# Tuning an antibody against a Lokiarchaeota FeS cluster biogenesis protein

The target is an FeS cluster biogenesis domain-containing protein from a Candidatus Lokiarchaeota archaeon.

Target sequence: MSITLTKSAKTYIQEHRIDSLLLDVDTIQEGCTAIYSPNLTVISHSSNSYLGSDTKYAEIIERKNLKLYISNRFVDTFGPRNEFHLDLKGFFDKILTLTNIETKTKNICKV

Starting antibody Fv, numbered sequentially along each chain: VH: QVQLVQSGGGVVQPGRSLKLSCLASGYSIEDSIFNWVKQRPGRGLEWIGRIIPRFDSTHYNQDFKDRFTISRDKSKNTLYLQMNSLRPEDTAVYYCARKEDGSLQDWGQGTLVTVSS VL: DIQMTQSPSTLSASVGDRVTITCKASENNDDYLSWYQQKPGKAPKLLIYGASSLQTGVPSRFSGSGSGTDFTLTISSLQPDDFATYYCGQNWYGSATFGQGTKVEVK

Modelled complex:
């Protein structure tokens, strides 16, 4: 399992002293369409109550002093993955983004 | 299409151990999440636990955590349920199932375990 | 842990009847509720996922509805093949729970 960082993502992580990230799922519903996107957030030290073998996380990957906490919801939505590519994205507000896993859409009203 | 073929059941005495197998075909186990489910005769379904084979990551129902262990062998594309210190109430059919989209989509045929007192 | 309560436990019905089975969860868990059918000696079969989505190959007389904590499986016109036990199941992320089951039997 690997974490690959672009130059801009690596610089951002160093500058902000980020040591832990949560990979989860963001859900947007537009009518009968649900859109599921990978979501990366910075974990503060005060929110680390679930760092052990807690049921909230499917796995924890550590590379180069960065820990990636992978939620059960992420694995349920996108399947288990072996590689994680992180970039710094955004036009005005920069945000760490997972770039190698596409959004997923589902029709949640059609039967 | 995923198929799950189960084996390893039988009749055992209380206090003994048994290891159940669940062979996946048509799909790599590393691409899915798998669960074990217990059903006592004439009773409902009871979740034992799940494994994410790619991570070797397990999570258990607390009622089973101390006696049952879920594992996998990637080279054989097989999931296992190790059951220790067996009791008469462990007499049941045991299912392996593949999870997708929050549901248990594909089920094995079930394996009968009988713990005779 | 999320508790699942099904009702009724047993239901007597005739071919052609509209059958309704309910499932109540102790907590809201993103409406990812499933319905399974099981016949004696067979593994459970997925009917409905995501509370209302029909699994491929399942007849259209089966439908699921509900949200939050209250969910319903409906068989619009019972067929002879539909006499079976039905389970609701809810996955909390990384775990699962099942209702106790509803046996649908010949009246």
């Amino acid at each position: 399992m690997s974490i690959t960082l672009t130059k801009s993502a690596k610089t951002y992580i160093q500058e902000h002293r980020i040591d832990s990230l949560l990979l989860d799922v963001d859900t947007i519903q537009e009518g009968c369409t649900a859109i599921y996107s990978p979501n990366l957030t910075v974990i503060s030290h005060s929110s680390n109550s679930y760092l052990g073998s807690d049921t909230k996380y499917a796995e924890i990957i550590e590379r180069k002093n960065l820990k990636l906490y992978i939620s059960n919801r992420f694995v349920d939505t996108f399947g288990p993955r072996n590689e994680f590519h992180l970039d710094l994205k955004g036009f005005f507000d920069k945000i760490l983004t997972l770039t190698n896993i596409e959004t997923k859409t589902k029709n949640i009203c059609k039967v | 299409q995923v198929q799950l073929v189960q084996s390893g059941g039988g009749v055992v005495q209380p206090g003994r151990s048994l290891k159940l197998s669940c062979l996946a075909s048509g799909y790599s186990i590393e691409d899915s999440i798998f669960n074990w489910v217990k059903q006592r005769p004439g009773r409902g379904l009871e979740w034992i636990g799940r494994i994410i084979p790619r991570f070797d990551s397990t999570h258990y129902n607390q009622d089973f955590k101390d006696r049952f262990t879920i594992s996998r062998d990637k080279s054989k594309n097989t999931l296992y349920l190790q059951m220790n210190s067996l009791r008469p109430e462990d007499t049941a059919v045991y299912y392996c199932a593949r999870k997708e989209d929050g549901s248990l989509q594909d089920w094995g045929q079930g394996t009968l375990v009988t713990v005779s007192s | 842990d999320i508790q699942m309560t099904q009702s009724p436990s047993t239901l007597s019905a005739s071919v052609g009847d509209r059958v309704t089975i309910t499932c109540k969860a102790s907590e809201n868990n993103d409406d990812y509720l499933s319905w399974y059918q099981q016949k004696p000696g067979k593994a459970p079969k997925l009917l409905i996922y995501g509370a209302s989505s029909l699994q491929t190959g399942v007849p259209s007389r089966f439908s699921g509805s509900g949200s939050g904590t209250d969910f319903t499986l409906t068989i619009s016109s019972l067929q002879p093949d539909d006499f079976a036990t039905y389970y609701c199941g809810q996955n909390w992320y990384g775990s699962a729970t099942f209702g106790q089951g509803t046996k649908v039997e010949v009246k």

Nothing here was measured; all structures and binding effects are computed predictions.

1. The first mutant combines heavy-chain R50G/F55R/D101S with light-chain S53A. R50 hydrogen-bonds to target N72, F55 lies against target M1, A58, E59, V75 and P80, and D101 pairs with target K104 and K106; S53 has no stable partner. These substitutions are predicted to hinder binding severely. No reliable pose emerges, perhaps because three anchors go at once.

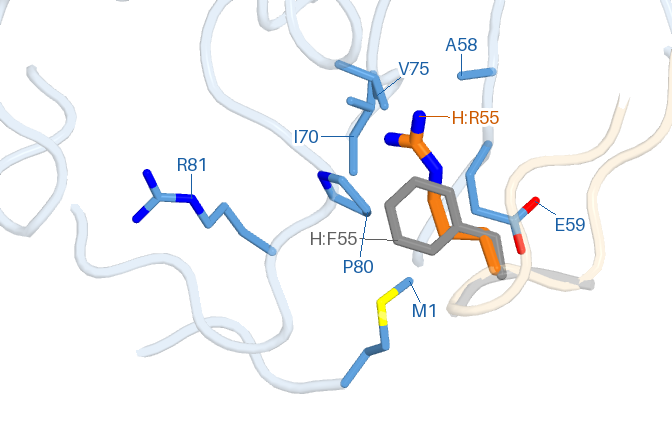
Heavy-chain F55R overlaid near target M1, E59 and P80, with old side chains gray, new ones orange and target residues blue. Dashes in these pictures mark polar contacts in a single prediction; the text goes by what most predictions agree on, which may be fewer bonds.

2. Heavy-chain R50E/H59S and light-chain Y32L alter the bond to target N72, a contact with target T55 and an unengaged tyrosine, respectively. Once they are introduced, predicted binding becomes far weaker. The docking is uncertain, though reversing R50's charge is a plausible cause.

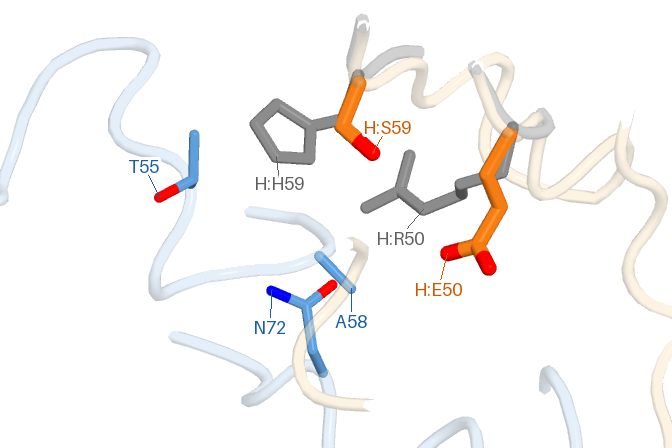
Heavy-chain R50E/H59S overlaid near target T55, A58 and N72.

3. Heavy-chain K99A joins light-chain Y32F/S53Y/Y93F. K99 forms a salt bridge with target D76, and Y93 rests on target N72 and R73; the others lack lasting contacts. Against the running best, the computed outcome is strongly negative. With no dependable pose, the cause stays open.

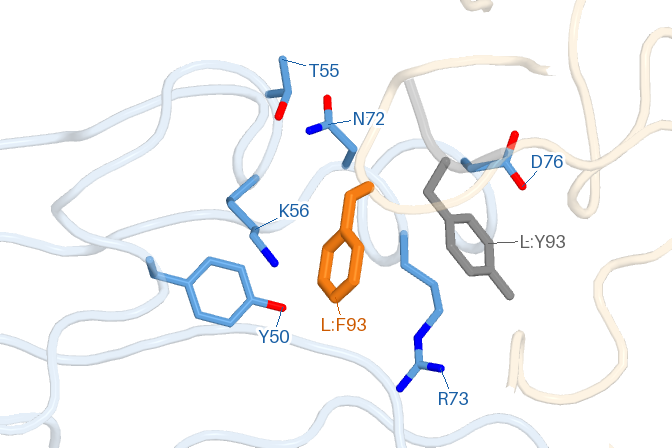
Light-chain Y93F near target N72 and R73.

4. Next come heavy-chain E30P/D31M/I52Y and light-chain G94R. I52 sits against target A58, V75 and P80, while the rest only graze the target. The set is predicted to hinder binding greatly. The model cannot place the antibody reliably; tyrosine may crowd the space isoleucine filled.

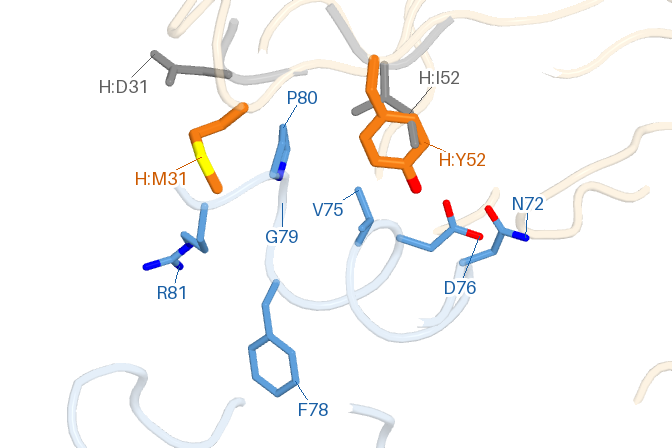
Heavy-chain I52Y/D31M overlaid near target V75 and P80.

5. Heavy-chain D31T/I33F/R50M/S57R changes residues that respectively brush target P80, cover V75 and D76, bond to N72 and bond to the A58 backbone. The antibody becomes a much weaker predicted binder, with no settled pose. Added bulk and the loss of R50 are both suspects.

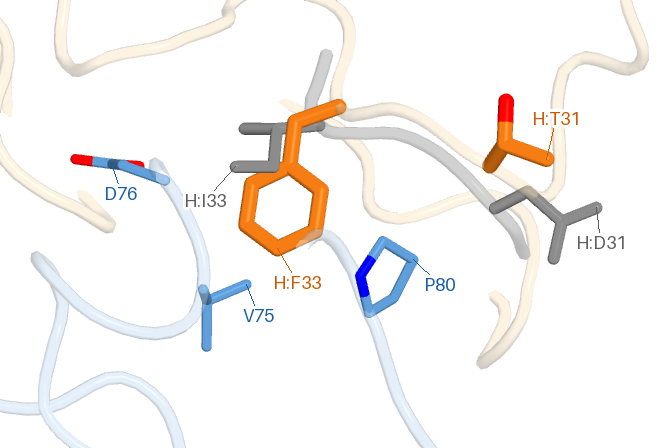
Heavy-chain I33F/D31T near target V75, D76 and P80.

6. Heavy-chain R54L/K99L accompanies light-chain Y93D. R54 lies along target P80, R81 and N82, bonding to the P80 backbone; K99 pairs with target D76, and Y93 meets target N72 and R73. The computed outcome is positive, making this the running best. In a shifted pose, L54 keeps the packing, L99 touches D76, and D93 hydrogen-bonds to N72. Heavy-chain R50 takes over the D76 salt bridge. Removing a positive charge beside target R81 may also help.

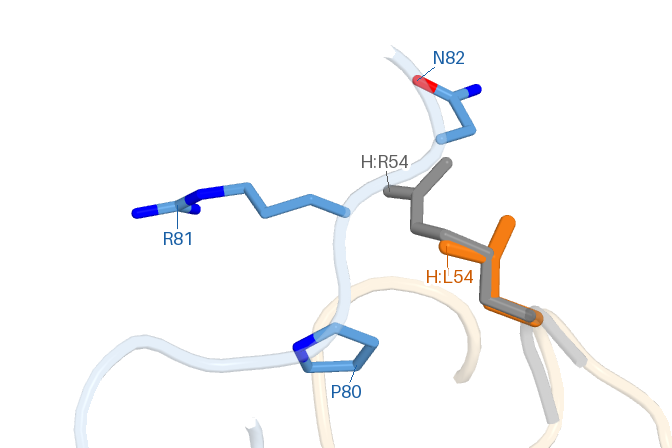
Heavy-chain R54L beside target P80, R81 and N82.

7. Heavy-chain I33V/S57N comes with light-chain Y49F/S53L. I33 now contacts target V75 and P80, S57 and S53 bond to the backbones of target A58 and N107, and Y49 skims target K106. The group is predicted to help binding and is carried forward. F49 presses on K106 and L53 on target I108, a nonpolar patch that may explain the gain. N57 keeps the backbone bond, V33 makes only light contact, and heavy-chain R50 loses its salt bridge.

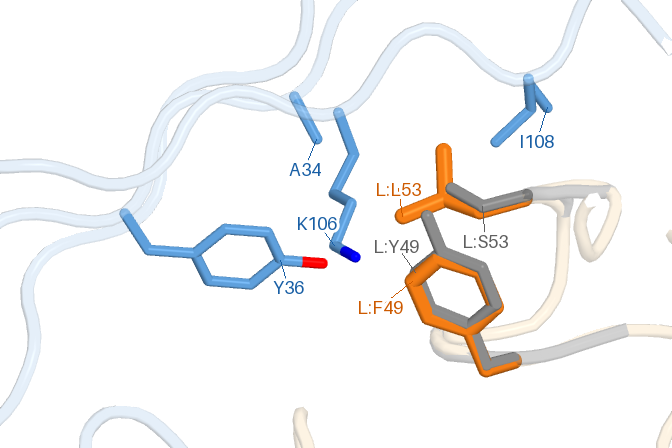
Light-chain S53L/Y49F near target K106 and I108, with the earlier binder overlaid on the mutant's pose.

8. Heavy-chain S103A/Q105K, at two non-contacting positions, joins light-chain D30T/N91R. D30 has a backbone hydrogen bond with target R73, and N91 just reaches target D76. The result is a tighter predicted binder and the new running best. T30 bonds to R73, while R91 gives D76 a salt bridge again. That charge pairing is the likeliest benefit, though it is never tested alone.

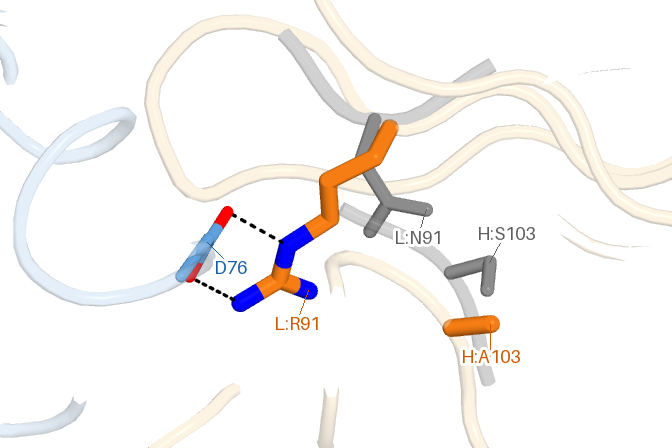
Light-chain N91R and heavy-chain S103A, shown with target D76.

9. Heavy-chain R50L/F55N/H59S is paired with the light-chain reversion T30D. R50 and T30 bond to target N72 and R73, F55 spans target M1, E59, P80 and R81, and H59 grazes target D54. Computed binding falls far below the running best. The pose moves and none of the new residues holds a contact, suggesting that the lost anchors helped position the antibody.

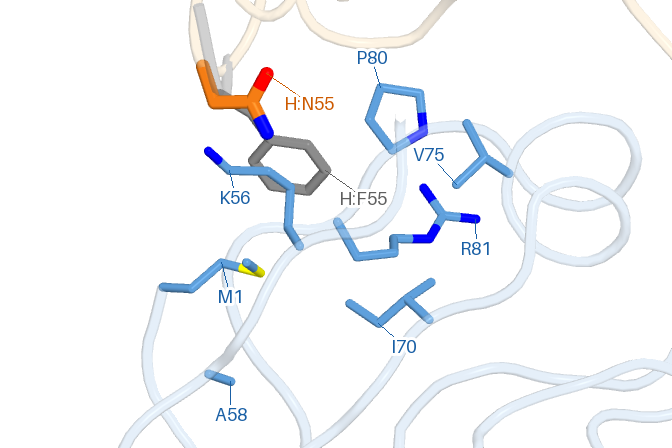
Heavy-chain F55N near target M1, P80 and R81.

10. This mutant carries heavy-chain S32D/L54W and light-chain Y32F/G94M. L54 covers target P80 to N82, Y32 touches target Y36 and hydrogen-bonds to target T77, and S32 and G94 make glancing contacts. The substitutions are predicted to hinder binding badly. No trustworthy pose results; phenylalanine lacks the bonding hydroxyl, and tryptophan may be too large.

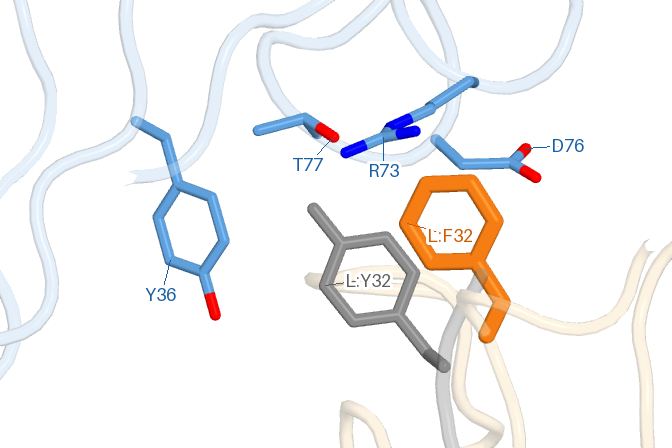
Light-chain Y32F near target Y36 and T77.

11. Heavy-chain F55L/D101E and light-chain D93I alter the ring spanning target M1 to P80, the partner of target K104 and K106, and the bonds to target N72. Predicted binding becomes far weaker. L55 misses P80 and R81, E101 loses K104, and I93 meets target T55 and K56 instead of N72. Even conservative swaps seem to disturb the fit.

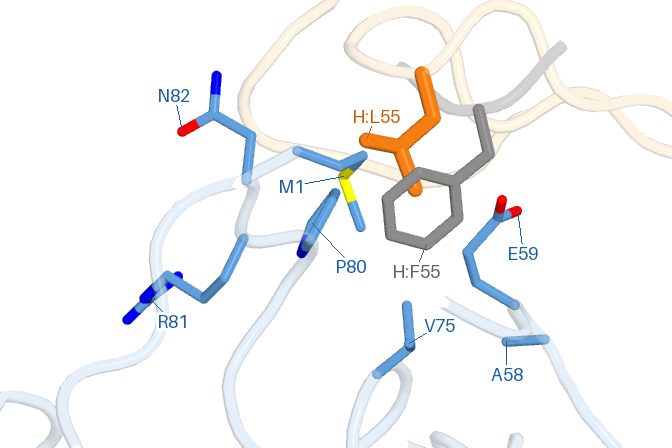
Heavy-chain F55L near target M1, E59 and P80.

12. Heavy-chain V33E joins light-chain L53N/R91Y/D93S. V33 brushes target V75 and D76, L53 covers target K106 and I108, R91 pairs with D76, and D93 bonds to target N72. The computed outcome is sharply negative, and the docking is unresolved. Adding an acid near D76 while removing its positive partner probably contributes.

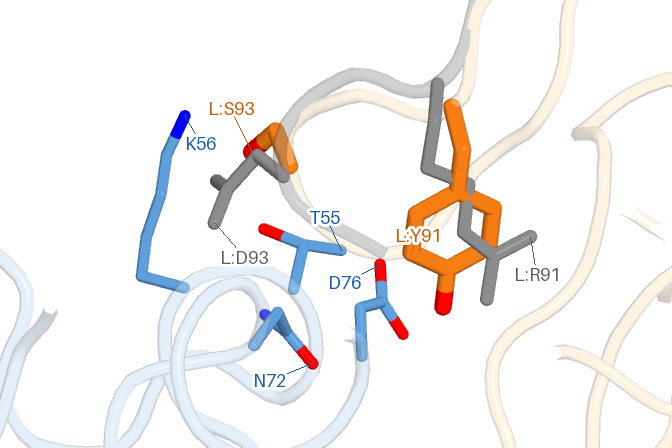
Light-chain D93S/R91Y overlaid near target N72 and D76.

13. Heavy-chain N57M/L99Y and light-chain L53I replace residues that engage the target's A58 backbone, D76, and K106 and I108, respectively. They are predicted to hinder binding greatly. M57 trades the hydrogen bond for packing, Y99 still meets D76, and both I53 and light-chain F49 lose K106. The missing bond and thinner lysine coverage may share the blame.

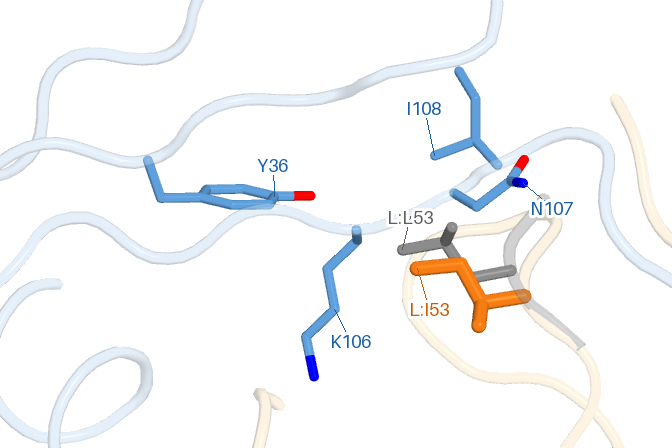
Light-chain L53I near target K106 and I108.

14. Heavy-chain F55T/T58S comes with light-chain Y32M. F55 holds its four target contacts, T58 has none, and Y32 engages target Y36 and T77. The antibody becomes a weaker predicted binder. Heavy-chain T55 hydrogen-bonds to target E59 but misses P80 and R81, while M32 turns to target R73 and D76. The new contacts apparently cannot replace those of two aromatic residues.

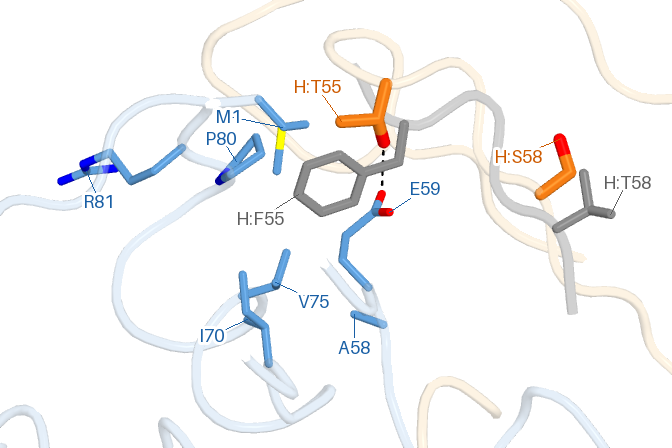
Heavy-chain F55T/T58S near target M1, E59 and P80.

15. Heavy-chain S32G/F55V and light-chain D93S/G94Y change two marginal contacts, along with the ring on target M1 and P80 and the bonds to target N72. The computed outcome is strongly negative. V55 retains only M1, S93 has no partner, and Y94 reaches target T55. Shortened anchors are the likely cost.

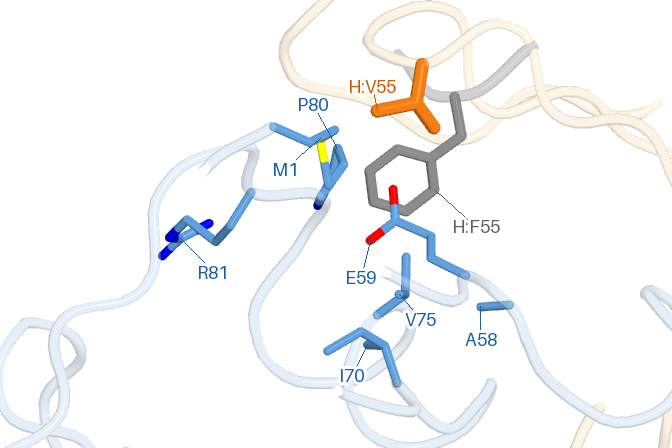
Heavy-chain F55V near target M1, E59 and P80.

16. Heavy-chain E30Q/D31S/F55P joins light-chain S52M. Apart from the broadly engaged F55, these residues only skim the target, around P80 and I108. The set is predicted to hinder binding severely. M52 settles against I108, but P55 keeps only target M1 and neighboring heavy-chain residues lose packing. Proline may also distort the loop.

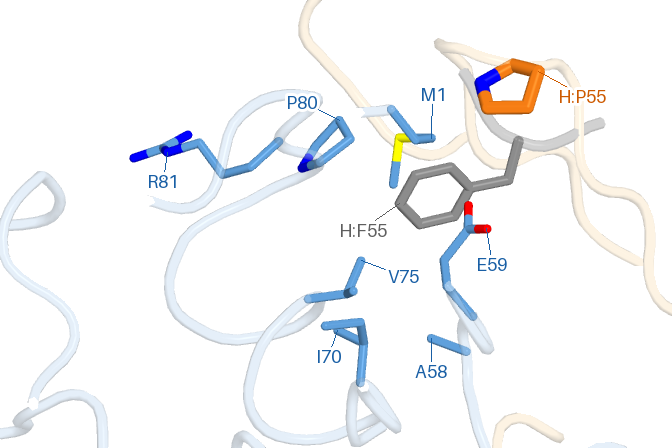
Heavy-chain F55P near target M1, P80 and R81.

17. Heavy-chain F55I/N57G/L99I alters the same ring, the bond to target A58 and the contact with target D76. Predicted binding becomes weaker. I99 still touches D76, but G57 disengages and I55 holds only target M1 and E59. Isoleucine probably lacks phenylalanine's reach.

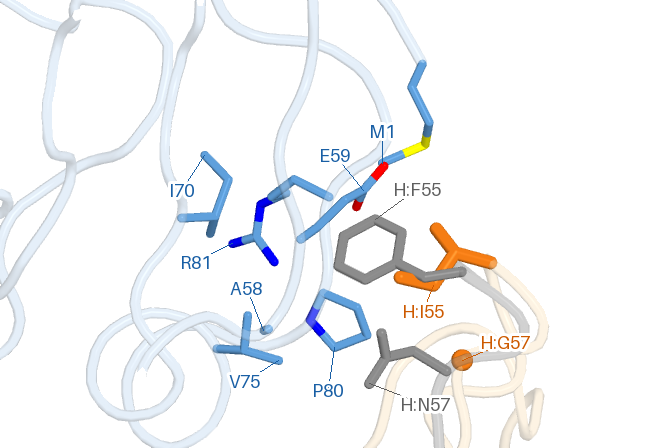
Heavy-chain F55I/N57G near target M1, A58 and E59.

18. Heavy-chain S32T/L54M accompanies light-chain S52N. L54 lies along target P80 to N82, and the serines graze target P80 and I108. The computed outcome is flat, so the running best stands. M54 preserves leucine's contacts, suggesting that either flexible nonpolar side chain fits, although heavy-chain D101 loses a backbone bond to target D76.

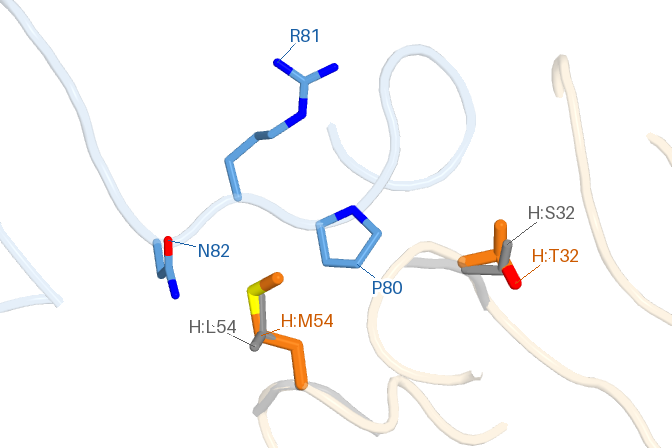
Heavy-chain L54M/S32T beside target P80, R81 and N82.

The overall best is mutant 8, predicted to bind far better than the start. It carries heavy-chain I33V/R54L/S57N/K99L/S103A/Q105K and light-chain D30T/Y49F/S53L/N91R/Y93D.

Final sequence: VH: QVQLVQSGGGVVQPGRSLKLSCLASGYSIEDSVFNWVKQRPGRGLEWIGRIIPLFDNTHYNQDFKDRFTISRDKSKNTLYLQMNSLRPEDTAVYYCARLEDGALKDWGQGTLVTVSS VL: DIQMTQSPSTLSASVGDRVTITCKASENNTDYLSWYQQKPGKAPKLLIFGASLLQTGVPSRFSGSGSGTDFTLTISSLQPDDFATYYCGQRWDGSATFGQGTKVEVK

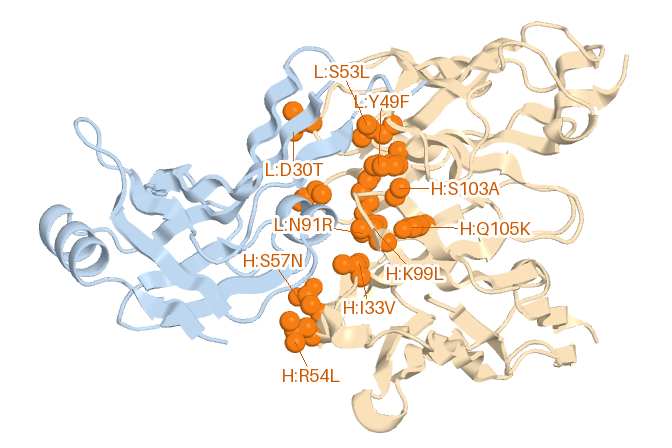
The final complex, with the target pale blue, the binder pale orange and changed side chains as orange spheres.

Because substitutions always came in groups, the lessons for single positions are inferences. Around target P80, the predictions favor nonpolar packing from heavy-chain I52, F55 and leucine or methionine at 54. Nearby, heavy-chain N57 bonds to the target's A58 backbone.

At the polar center, they favor matched partners. Target D76 takes a salt bridge from light-chain R91, packing from heavy-chain L99 and backbone bonds from heavy-chain D101 and G102. Target N72 takes hydrogen bonds from heavy-chain R50 and light-chain D93, while light-chain T30 and Y32 bond to target R73 and T77. Target K104 and K106 suit the acidic heavy-chain D101, with light-chain F49 and L53 covering K106 and I108.

The changes to avoid are replacing heavy-chain R50 or F55, or giving up light-chain Y32 or D93: every mutant that did so lost predicted binding.